# Side-chain swaps in a nanobody modelled against a Desulfosporosinus phage ABA sandwich domain protein

The starting design is a nanobody (VHH) that sits with all three CDR loops against a phage ABA sandwich domain-containing protein from Desulfosporosinus, of which the target sequence may be one domain. All structures and effects on binding described here are computed predictions, not measurements.

Target: MKQRISTDQIQQLTAQQRDKLKEWWMPSFGDLFVFEDYCDENLFDTEDEININFFNAKIKPFSLPLLSVGQCLSLLAPYNPKLSFESNGLWHLEIQVKNDQKIYMEKDPIDVLFQAVKLVIS

Starting design: QVQLVESGGGLVQPRGSLRLSCAASGFTLRTYFVSWYRQAPGKEREMVSTIYVRRDITNYSDSVKGRFTISRDNAKNTVYLHMNSLKPEDTAVYYCNAHRVVRLPWGQGTQVTVSS

In silico complex, binder last:
């Protein structure tokens, strides 16, 4: 079971979506990220204010977070996410975007969350 | 075998200079963050300087900013710490370490002693 958005999924994002994702992301200890020009995974592993300020000023502008399940849900919180595993063997996600209900279904929870994230950061 | 080896330490006079080397074998540093740390007796290990090798993006602790310069030599698969204007407070064992997701094991370090 996948725990985070993959580098392949990150590569699907448009420039506008990437900017919105960077703007939302507040790097914290344990976050994974990739550089936009080289998709090797990296760990954000500091709680020190000086290193956090360096990262935000010098590294974050070239970086995208590999969102965890929890981070995806936090990003989706304004859209009233309802995530469930159904008897058909699929994960279901319902979100509300304006007055419309959007429904996604996938075998992995991160994949269903990524489809919704991709919509709301458009 | 994946390994980082620190070298270049020694005894120097105050206001002197040294160049430390962090040489990698068994892997390529280019896509890593490489950091220099130091540990004086009875103190916790502290960050001195960091480089993201691929983009040559550098950071320094406040205590060394303006005096130390971190640099890379991709052809030699090595990162350097150029230390100038050394002070007795810089006396420590200096370690380099590299990471992306998982930190590599700490090496033996290299001793730097600045005599008063």
């Amino acid at each position: 079971m996948k725990q985070r958005i993959s580098t392949d999924q990150i590569q699907q994002l448009t420039a506008q979506q990437r900017d919105k994702l960077k703007e939302w992301w507040m790097p914290s200890f344990g976050d994974l990220f990739v550089f936009e020009d080289y998709c090797d995974e990296n760990l954000f592993d500091t709680e020190d204010e000086i290193n956090i300020n360096f990262f935000n000023a010098k590294i974050k502008p070239f970086s995208l977070p590999l969102l965890s399940v929890g981070q995806c849900l936090s990003l989706l919180a304004p859209y009233n996410p309802k995530l469930s595993f159904e008897s058909n063997g699929l994960w279901h996600l319902e979100i509300q975007v304006k007055n419309d209900q959007k429904i996604y279904m996938e075998k992995d929870p991160i994949d269903v969350l990524f489809q919704a994230v991709k919509l709301v950061i458009s | 075998q994946v390994q980082l080896v620190e070298s270049g330490g020694g005894l120097v006079q105050p206001r002197g200079s040294l160049r430390l080397s962090c040489a990698a074998s068994g892997f390529t540093l280019r896509t890593y963050f490489v950091s220099w740390y130091r540990q004086a007796p009875g103190k916790e290990r502290e960050m001195v300087s960091t480089i993201y090798v691929r983009r040559d993006i550098t950071n320094y602790s406040d205590s060394v900013k303006g005096r130390f310069t971190i640099s890379r030599d991709n052809a030699k698969n090595t990162v350097y710490l150029h230390m100038n204007s050394l002070k007795p407070e810089d006396t420590a064992v200096y370690y380099c370490n590299a990471h992306r997701v998982v930190r590599l094991p700490w090496g033996q370090g290299t001793q730097v002693t600045v005599s008063s």

Numbering runs sequentially along each chain and follows no antibody scheme. In the binder's CDR1, Thr31 rests on target Tyr38, and Phe33 lies against target Phe33, Phe35 and Ile59. In CDR2, Tyr52, Ile57 and Asn59 cover a hydrophobic patch of target Phe35, Phe54, Ile59 and Phe62, while Arg54 and Arg55 pair with target Asp37. In CDR3, Arg100, Val101 and Arg103 meet target Asp40, Glu41 and Asp45, respectively. Each step swaps binder residues in the reference, meaning the best design so far, and is judged against it.

Step 1. Tyr52→Arg and Arg100→Phe are made together. Tyr52 touches target Phe35, while Arg100 forms a salt bridge with target Asp40 and a backbone-to-backbone hydrogen bond with target Leu43. Predicted affinity decreases. The variant cannot be placed reliably, but each swap seems mismatched, bringing a charge to a ring or a ring to an acid.

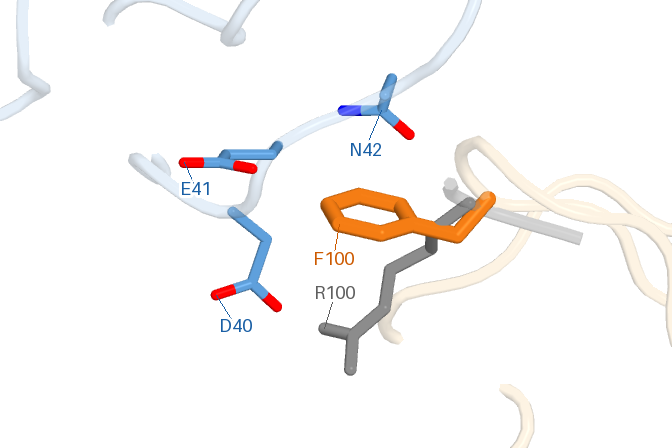
Arg100→Phe overlaid on the reference pose, with the old side chain gray, the new one orange, and target Asp40, Glu41 and Asn42 blue. Throughout, dashed lines are the polar contacts of just the one model drawn; a bond that most other predictions lack is treated as absent in the text.

Step 2. Tyr52→Ile replaces the ring on target Phe35, and Asn59→Trp enlarges a residue touching target Phe54. The result is a decrease in predicted affinity. No dependable pose shows which swap is responsible, though hydrophobicity alone appears insufficient for this patch.

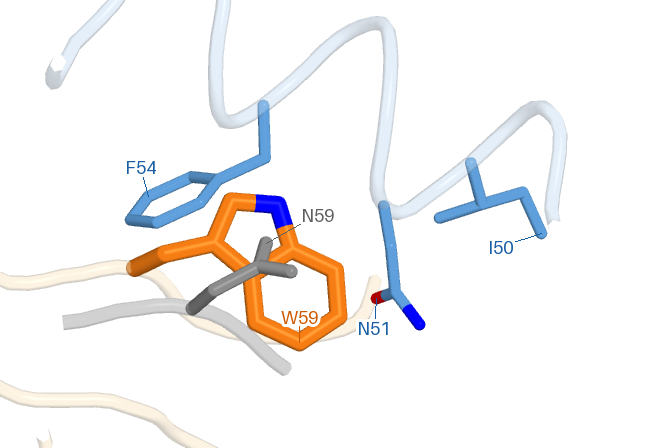
Asn59→Trp beside target Ile50, Asn51 and Phe54.

Step 3. Arg55→His alters a contact with target Asp37 and Phe62, and Arg100→Gln removes the charge facing target Asp40. Predicted affinity is essentially unchanged, and the reference stays. His55 lies on target Phe35, and Gln100 retains the backbone bond to target Leu43. Both salt bridges disappear, so they are either dispensable here or compensated for.

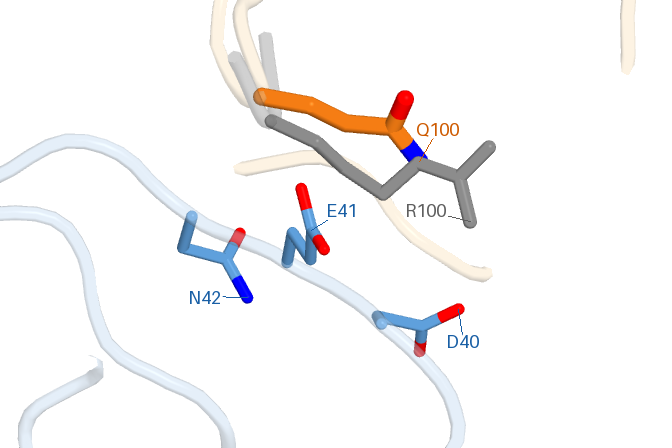
Arg100→Gln with target Asp40, Glu41 and Asn42.

Step 4. Arg103→Ser shortens the side chain paired with target Asp45. Predicted affinity decreases, and the binder's position becomes uncertain. Losing a positive charge beside this acidic surface is a plausible cause.

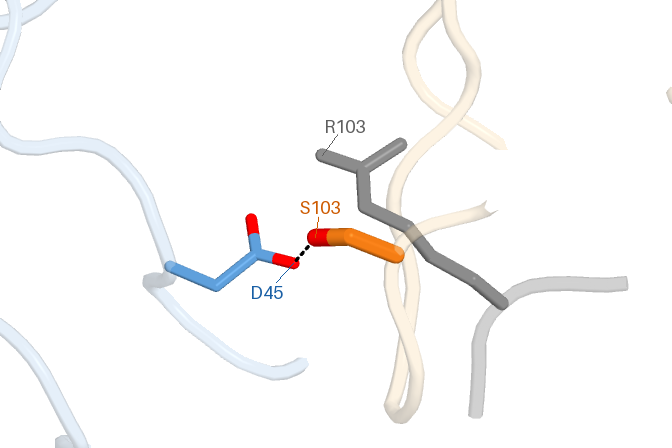
Arg103→Ser near target Asp45.

Step 5. Arg100→Phe, now alone, replaces the partner of target Asp40 and Leu43. It lowers predicted affinity and leaves no trustworthy pose. Since glutamine is tolerated in step 3, the likelier problem is a nonpolar ring in polar surroundings, more than the missing charge.

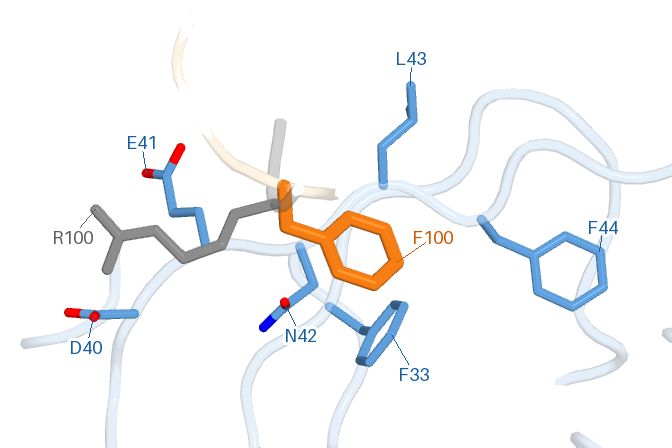
Arg100→Phe overlaid on the reference pose, among target Phe33, Asp40, Glu41, Asn42, Leu43 and Phe44.

Step 6. Arg103→Lys offers target Asp45 a different cation. Predicted affinity holds about level, and the swap is not kept. Lys103 makes no lasting contact yet avoids the penalty of serine, suggesting that general electrostatic attraction matters more than this particular salt bridge.

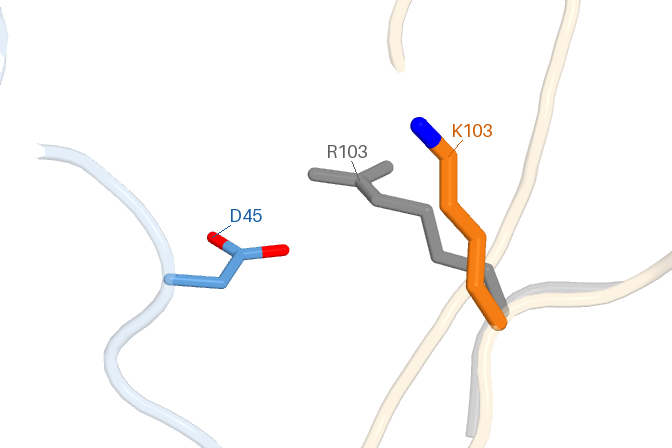
Arg103→Lys near target Asp45.

Step 7. Arg30→Asp and Thr50→Arg change two residues that have no persistent target contact. Predicted affinity increases, making this the reference. Asp30 stays unengaged, whereas Arg50 forms salt bridges with target Asp45 and Asp48 and lies against Glu47. Binder Met47 also reaches target Glu47, Arg55 reaches target Phe35, and His99 hydrogen-bonds to target Asp45. Engaging the acidic cluster is the likely benefit, although neither swap is tested alone.

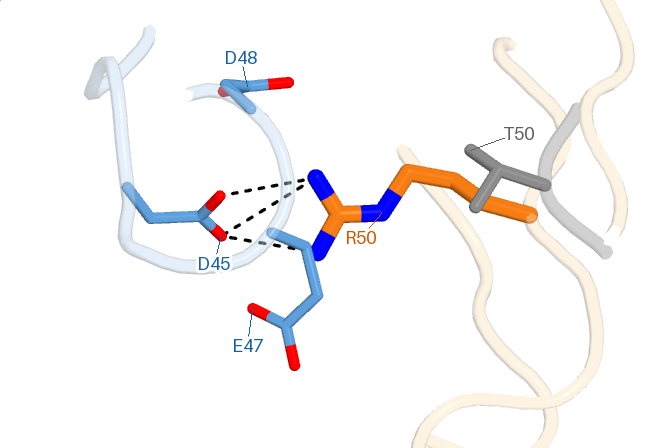
Thr50→Arg with target Asp45, Glu47 and Asp48.

Step 8. Tyr52→Arg, by itself, replaces the ring resting on target Phe35. Predicted affinity decreases sharply. No clear pose emerges, but a charged, flexible chain is probably a poor substitute for aromatic packing.

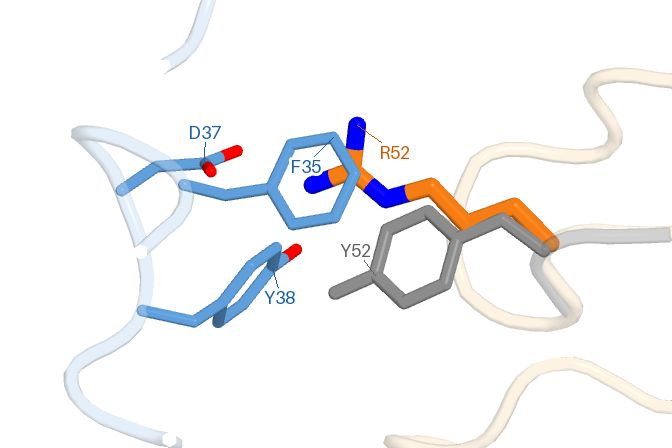
Tyr52→Arg overlaid on the reference pose, near target Phe35, Asp37 and Tyr38.

Step 9. Arg55→Tyr changes a residue that lies on target Phe35 and Phe62 and pairs with Asp37. A large decrease in predicted affinity follows, with the binding mode unresolved. Histidine also gives up the salt bridge in step 3, so tyrosine's larger rigid ring may be the difficulty.

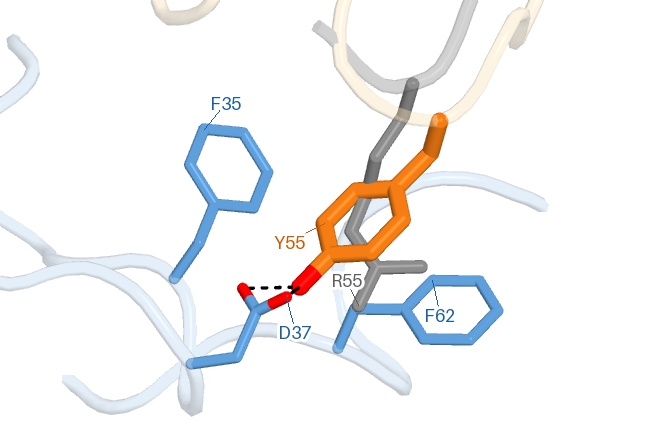
Arg55→Tyr among target Phe35, Asp37 and Phe62.

Step 10. Arg100→Lys conserves the charge of the residue bonded to target Asp40 and Leu43. Predicted affinity increases, and the swap is carried forward. Lys100 makes the same contacts as arginine, so they do not explain the gain.

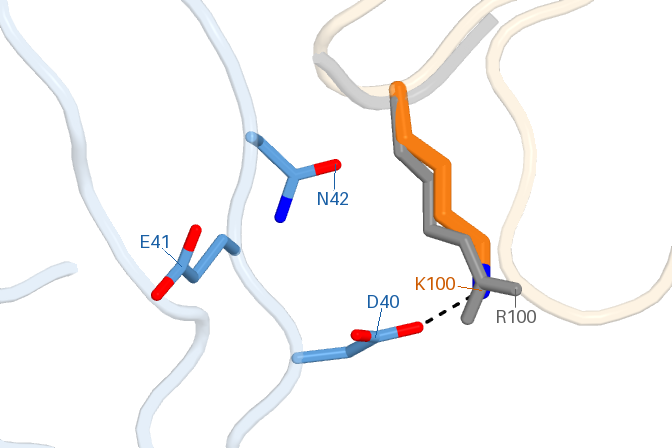
Arg100→Lys with target Asp40, Glu41 and Asn42.

Step 11. Phe33→Met accompanies Val101→Leu. Binder Phe33 touches target Phe33, Phe35, Asn42 and Ile59, while Val101 touches target Leu32, Glu41 and Asn42. Together the swaps greatly decrease predicted affinity, and the binder has no reliable placement. Both preserve hydrophobicity, which points to a problem of shape at one or both sites.

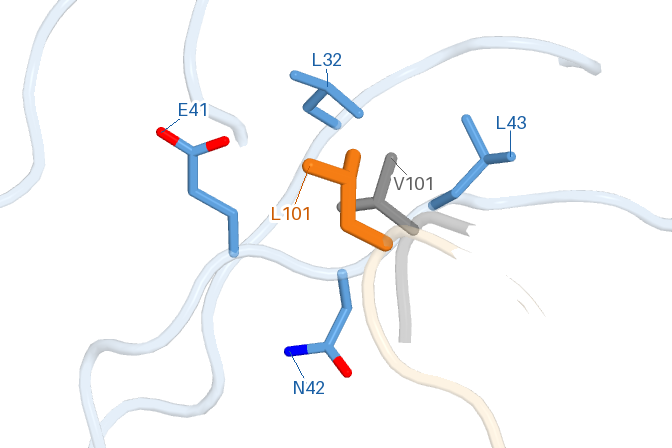
Val101→Leu beside target Leu32, Glu41, Asn42 and Leu43.

Step 12. His99→Arg lengthens the residue hydrogen-bonded to target Asp45. Predicted affinity decreases steeply. Arg99 pairs with target Asp45 and Asp48 and bonds to the backbone of Leu43, but binder Arg50 loses its hold on target Asp45 and Glu47. In this setting the two arginines may compete for the same acids.

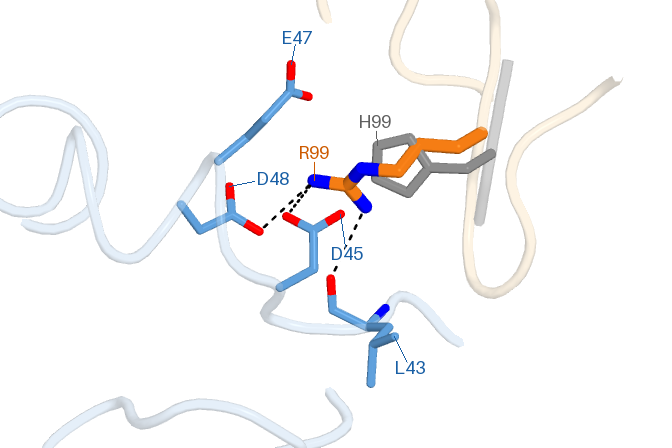
His99→Arg with target Leu43, Asp45, Glu47 and Asp48.

Step 13. Ile57→Leu reshapes a contact with target Phe54 and Ile59, and Lys100→Leu removes the cation paired with target Asp40. The decrease in predicted affinity is large, and the pose is undetermined. Leucine may suit position 100 as poorly as phenylalanine does, but the altered branching at 57 could also contribute.

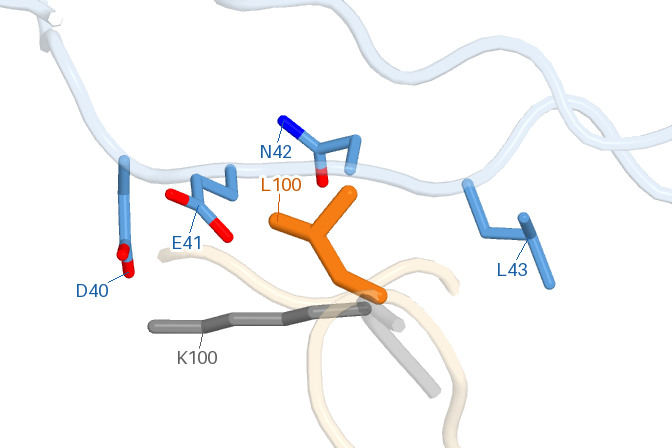
Lys100→Leu overlaid on the reference pose, beside target Asp40, Glu41, Asn42 and Leu43.

Step 14. Arg54→Ser trims a side chain that now leans on target Tyr38. Predicted affinity decreases markedly. With no credible pose to inspect, one inference is that this reference depends on the long chain covering that ring.

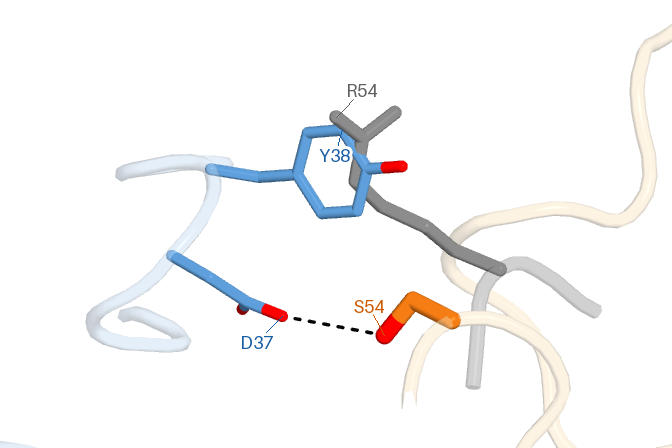
Arg54→Ser near target Asp37 and Tyr38.

Step 15. Arg54→Pro puts a cyclic residue at the same contact with target Tyr38. Here too predicted affinity decreases greatly, and placement is uncertain. Proline lacks arginine's reach and charge, and may also distort the CDR2 backbone.

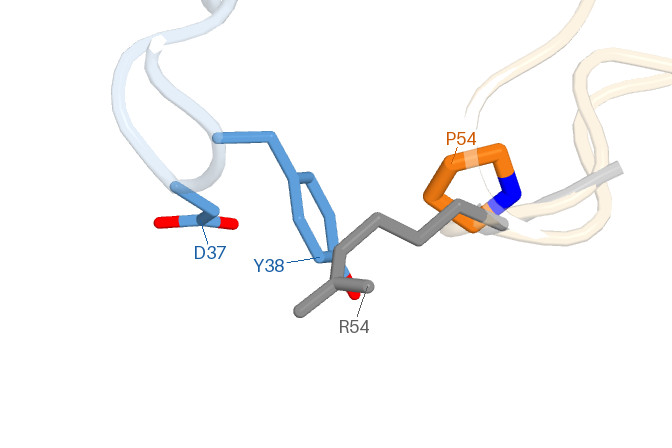
Arg54→Pro near target Asp37 and Tyr38.

Step 16. Tyr52→Trp enlarges the ring on target Phe35. This brings a steep decrease in predicted affinity, without a settled pose. Taken with the arginine and isoleucine variants, it suggests a preference for tyrosine's particular size and shape.

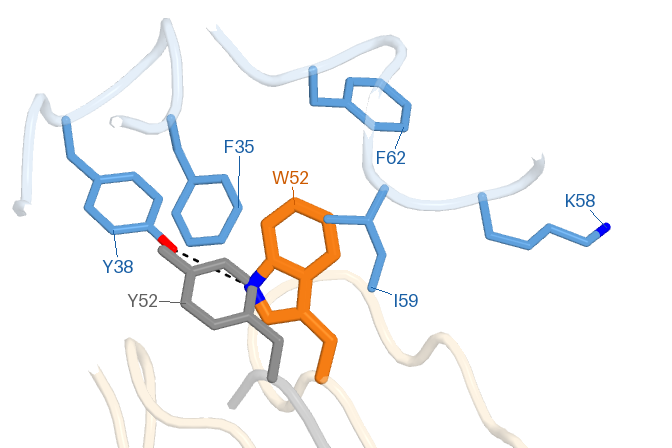
Tyr52→Trp among target Phe35, Tyr38, Lys58, Ile59 and Phe62.

Step 17. Phe33→Ser removes the binder ring that touches target Phe33, Phe35, Asn42 and Ile59. Predicted affinity increases, and the variant becomes the reference. Ser33 only grazes target Asn42, but binder Tyr52 gains packing against target Phe54 and Ile59 and a hydrogen bond to Asp48. The freed space probably lets Tyr52 seat better, outweighing the lost contacts of binder Thr31 with target Tyr38 and binder Lys100 with target Asp40.

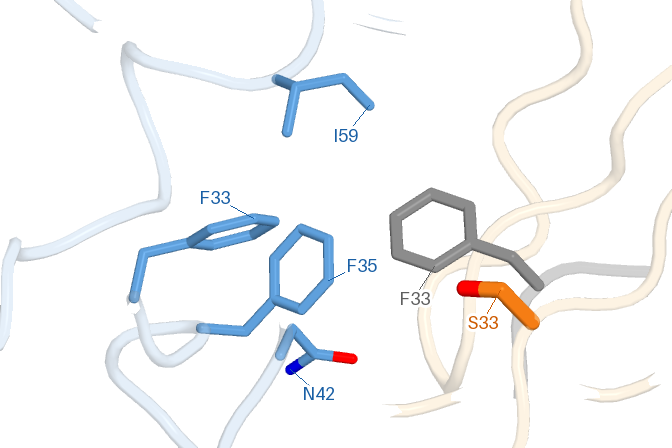
Binder Phe33→Ser with target Phe33, Phe35, Asn42 and Ile59.

Step 18. Arg54→Ser is combined with His99→Arg. At this point Arg54 touches target Tyr38 and pairs with Asp40, while His99 scarcely reaches target Asp45. Predicted affinity increases, and both swaps are kept. The binder shifts, with Ser54 on target Phe35 and Arg99 bridging target Asp45 and Asp48. Binder Arg50 leaves target Asp45 and bonds to the backbone of Asp48. Binder Tyr37 and Met47 leave target Glu47, and Met47 settles on target Asp48 and Ile50. Each swap alone was strongly unfavorable earlier, so their pairing, the presence of Ser33, or both may permit a pose that accommodates Arg50 and Arg99 together.

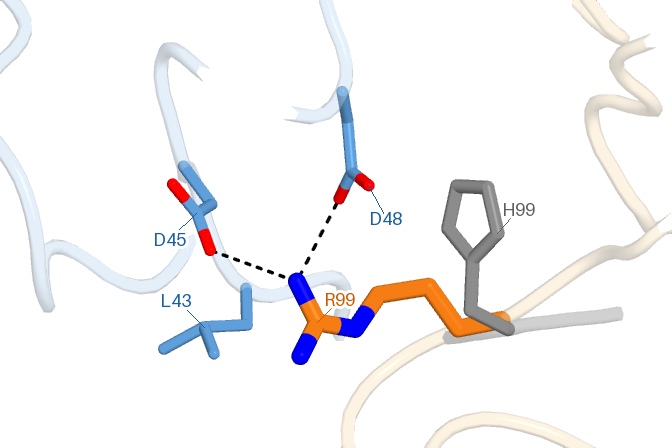
His99→Arg with target Leu43, Asp45 and Asp48.

Step 19. Ser54→Arg and Arg55→Tyr replace residues touching target Phe35 and Phe62, respectively. Predicted affinity decreases sharply, so the reference stands. Arg54 regains target Tyr38 and Asp40, Tyr55 lies on target Phe35, and the binder shifts again. Its Tyr37 and Met47 return to target Glu47 and its Arg50 to target Asp45, giving up the contacts Met47 and Arg50 gained in step 18. That reversal may be the cost, though Tyr55 is also unfavorable alone in step 9.

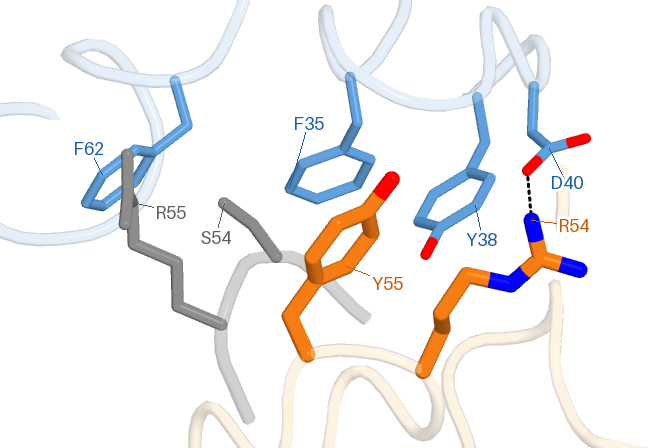
Ser54→Arg and Arg55→Tyr among target Phe35, Tyr38, Asp40 and Phe62.

The best design is the reference from step 18, with predicted affinity far above that of the start. It carries Arg30→Asp, Phe33→Ser, Thr50→Arg, Arg54→Ser, His99→Arg and Arg100→Lys.

Final design: QVQLVESGGGLVQPRGSLRLSCAASGFTLDTYSVSWYRQAPGKEREMVSRIYVSRDITNYSDSVKGRFTISRDNAKNTVYLHMNSLKPEDTAVYYCNARKVVRLPWGQGTQVTVSS

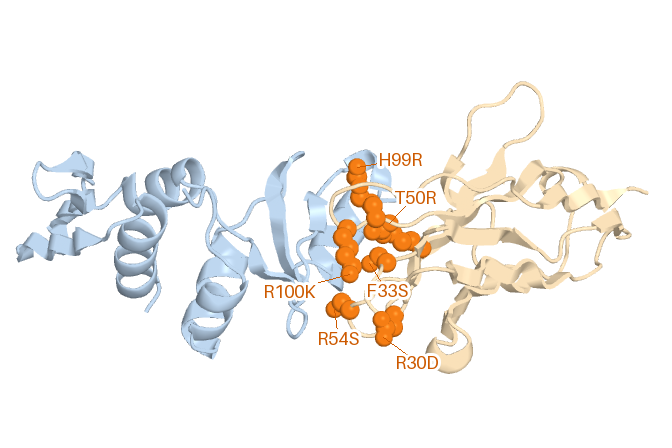
The final complex, with the target pale blue, the binder pale orange, and side chains that differ from the start as orange spheres.

The predictions favor a binder that meets this target's acids with several well-placed cations. In the final, confidently modelled interface, binder Arg99 pairs with target Asp45 and Asp48, Arg103 with target Asp48, and Arg50 with target Glu49. Binder Lys100, preferred over arginine, pairs with target Asp40 and keeps the backbone bond to Leu43. The target's hydrophobic patch of Phe35, Phe54, Ile59 and Phe62 is covered mainly by binder Tyr52 and Ile57, supported by Val53, Arg55 and Asn59. A small residue at binder position 33 appears to give Tyr52 room.

The predictions argue against nonpolar residues at binder position 100, serine in place of the cation at 103, tyrosine at 55, proline at 54, and replacing Tyr52. Ser54 and Arg99 are favored only together and alongside Ser33, so they are best treated as a set.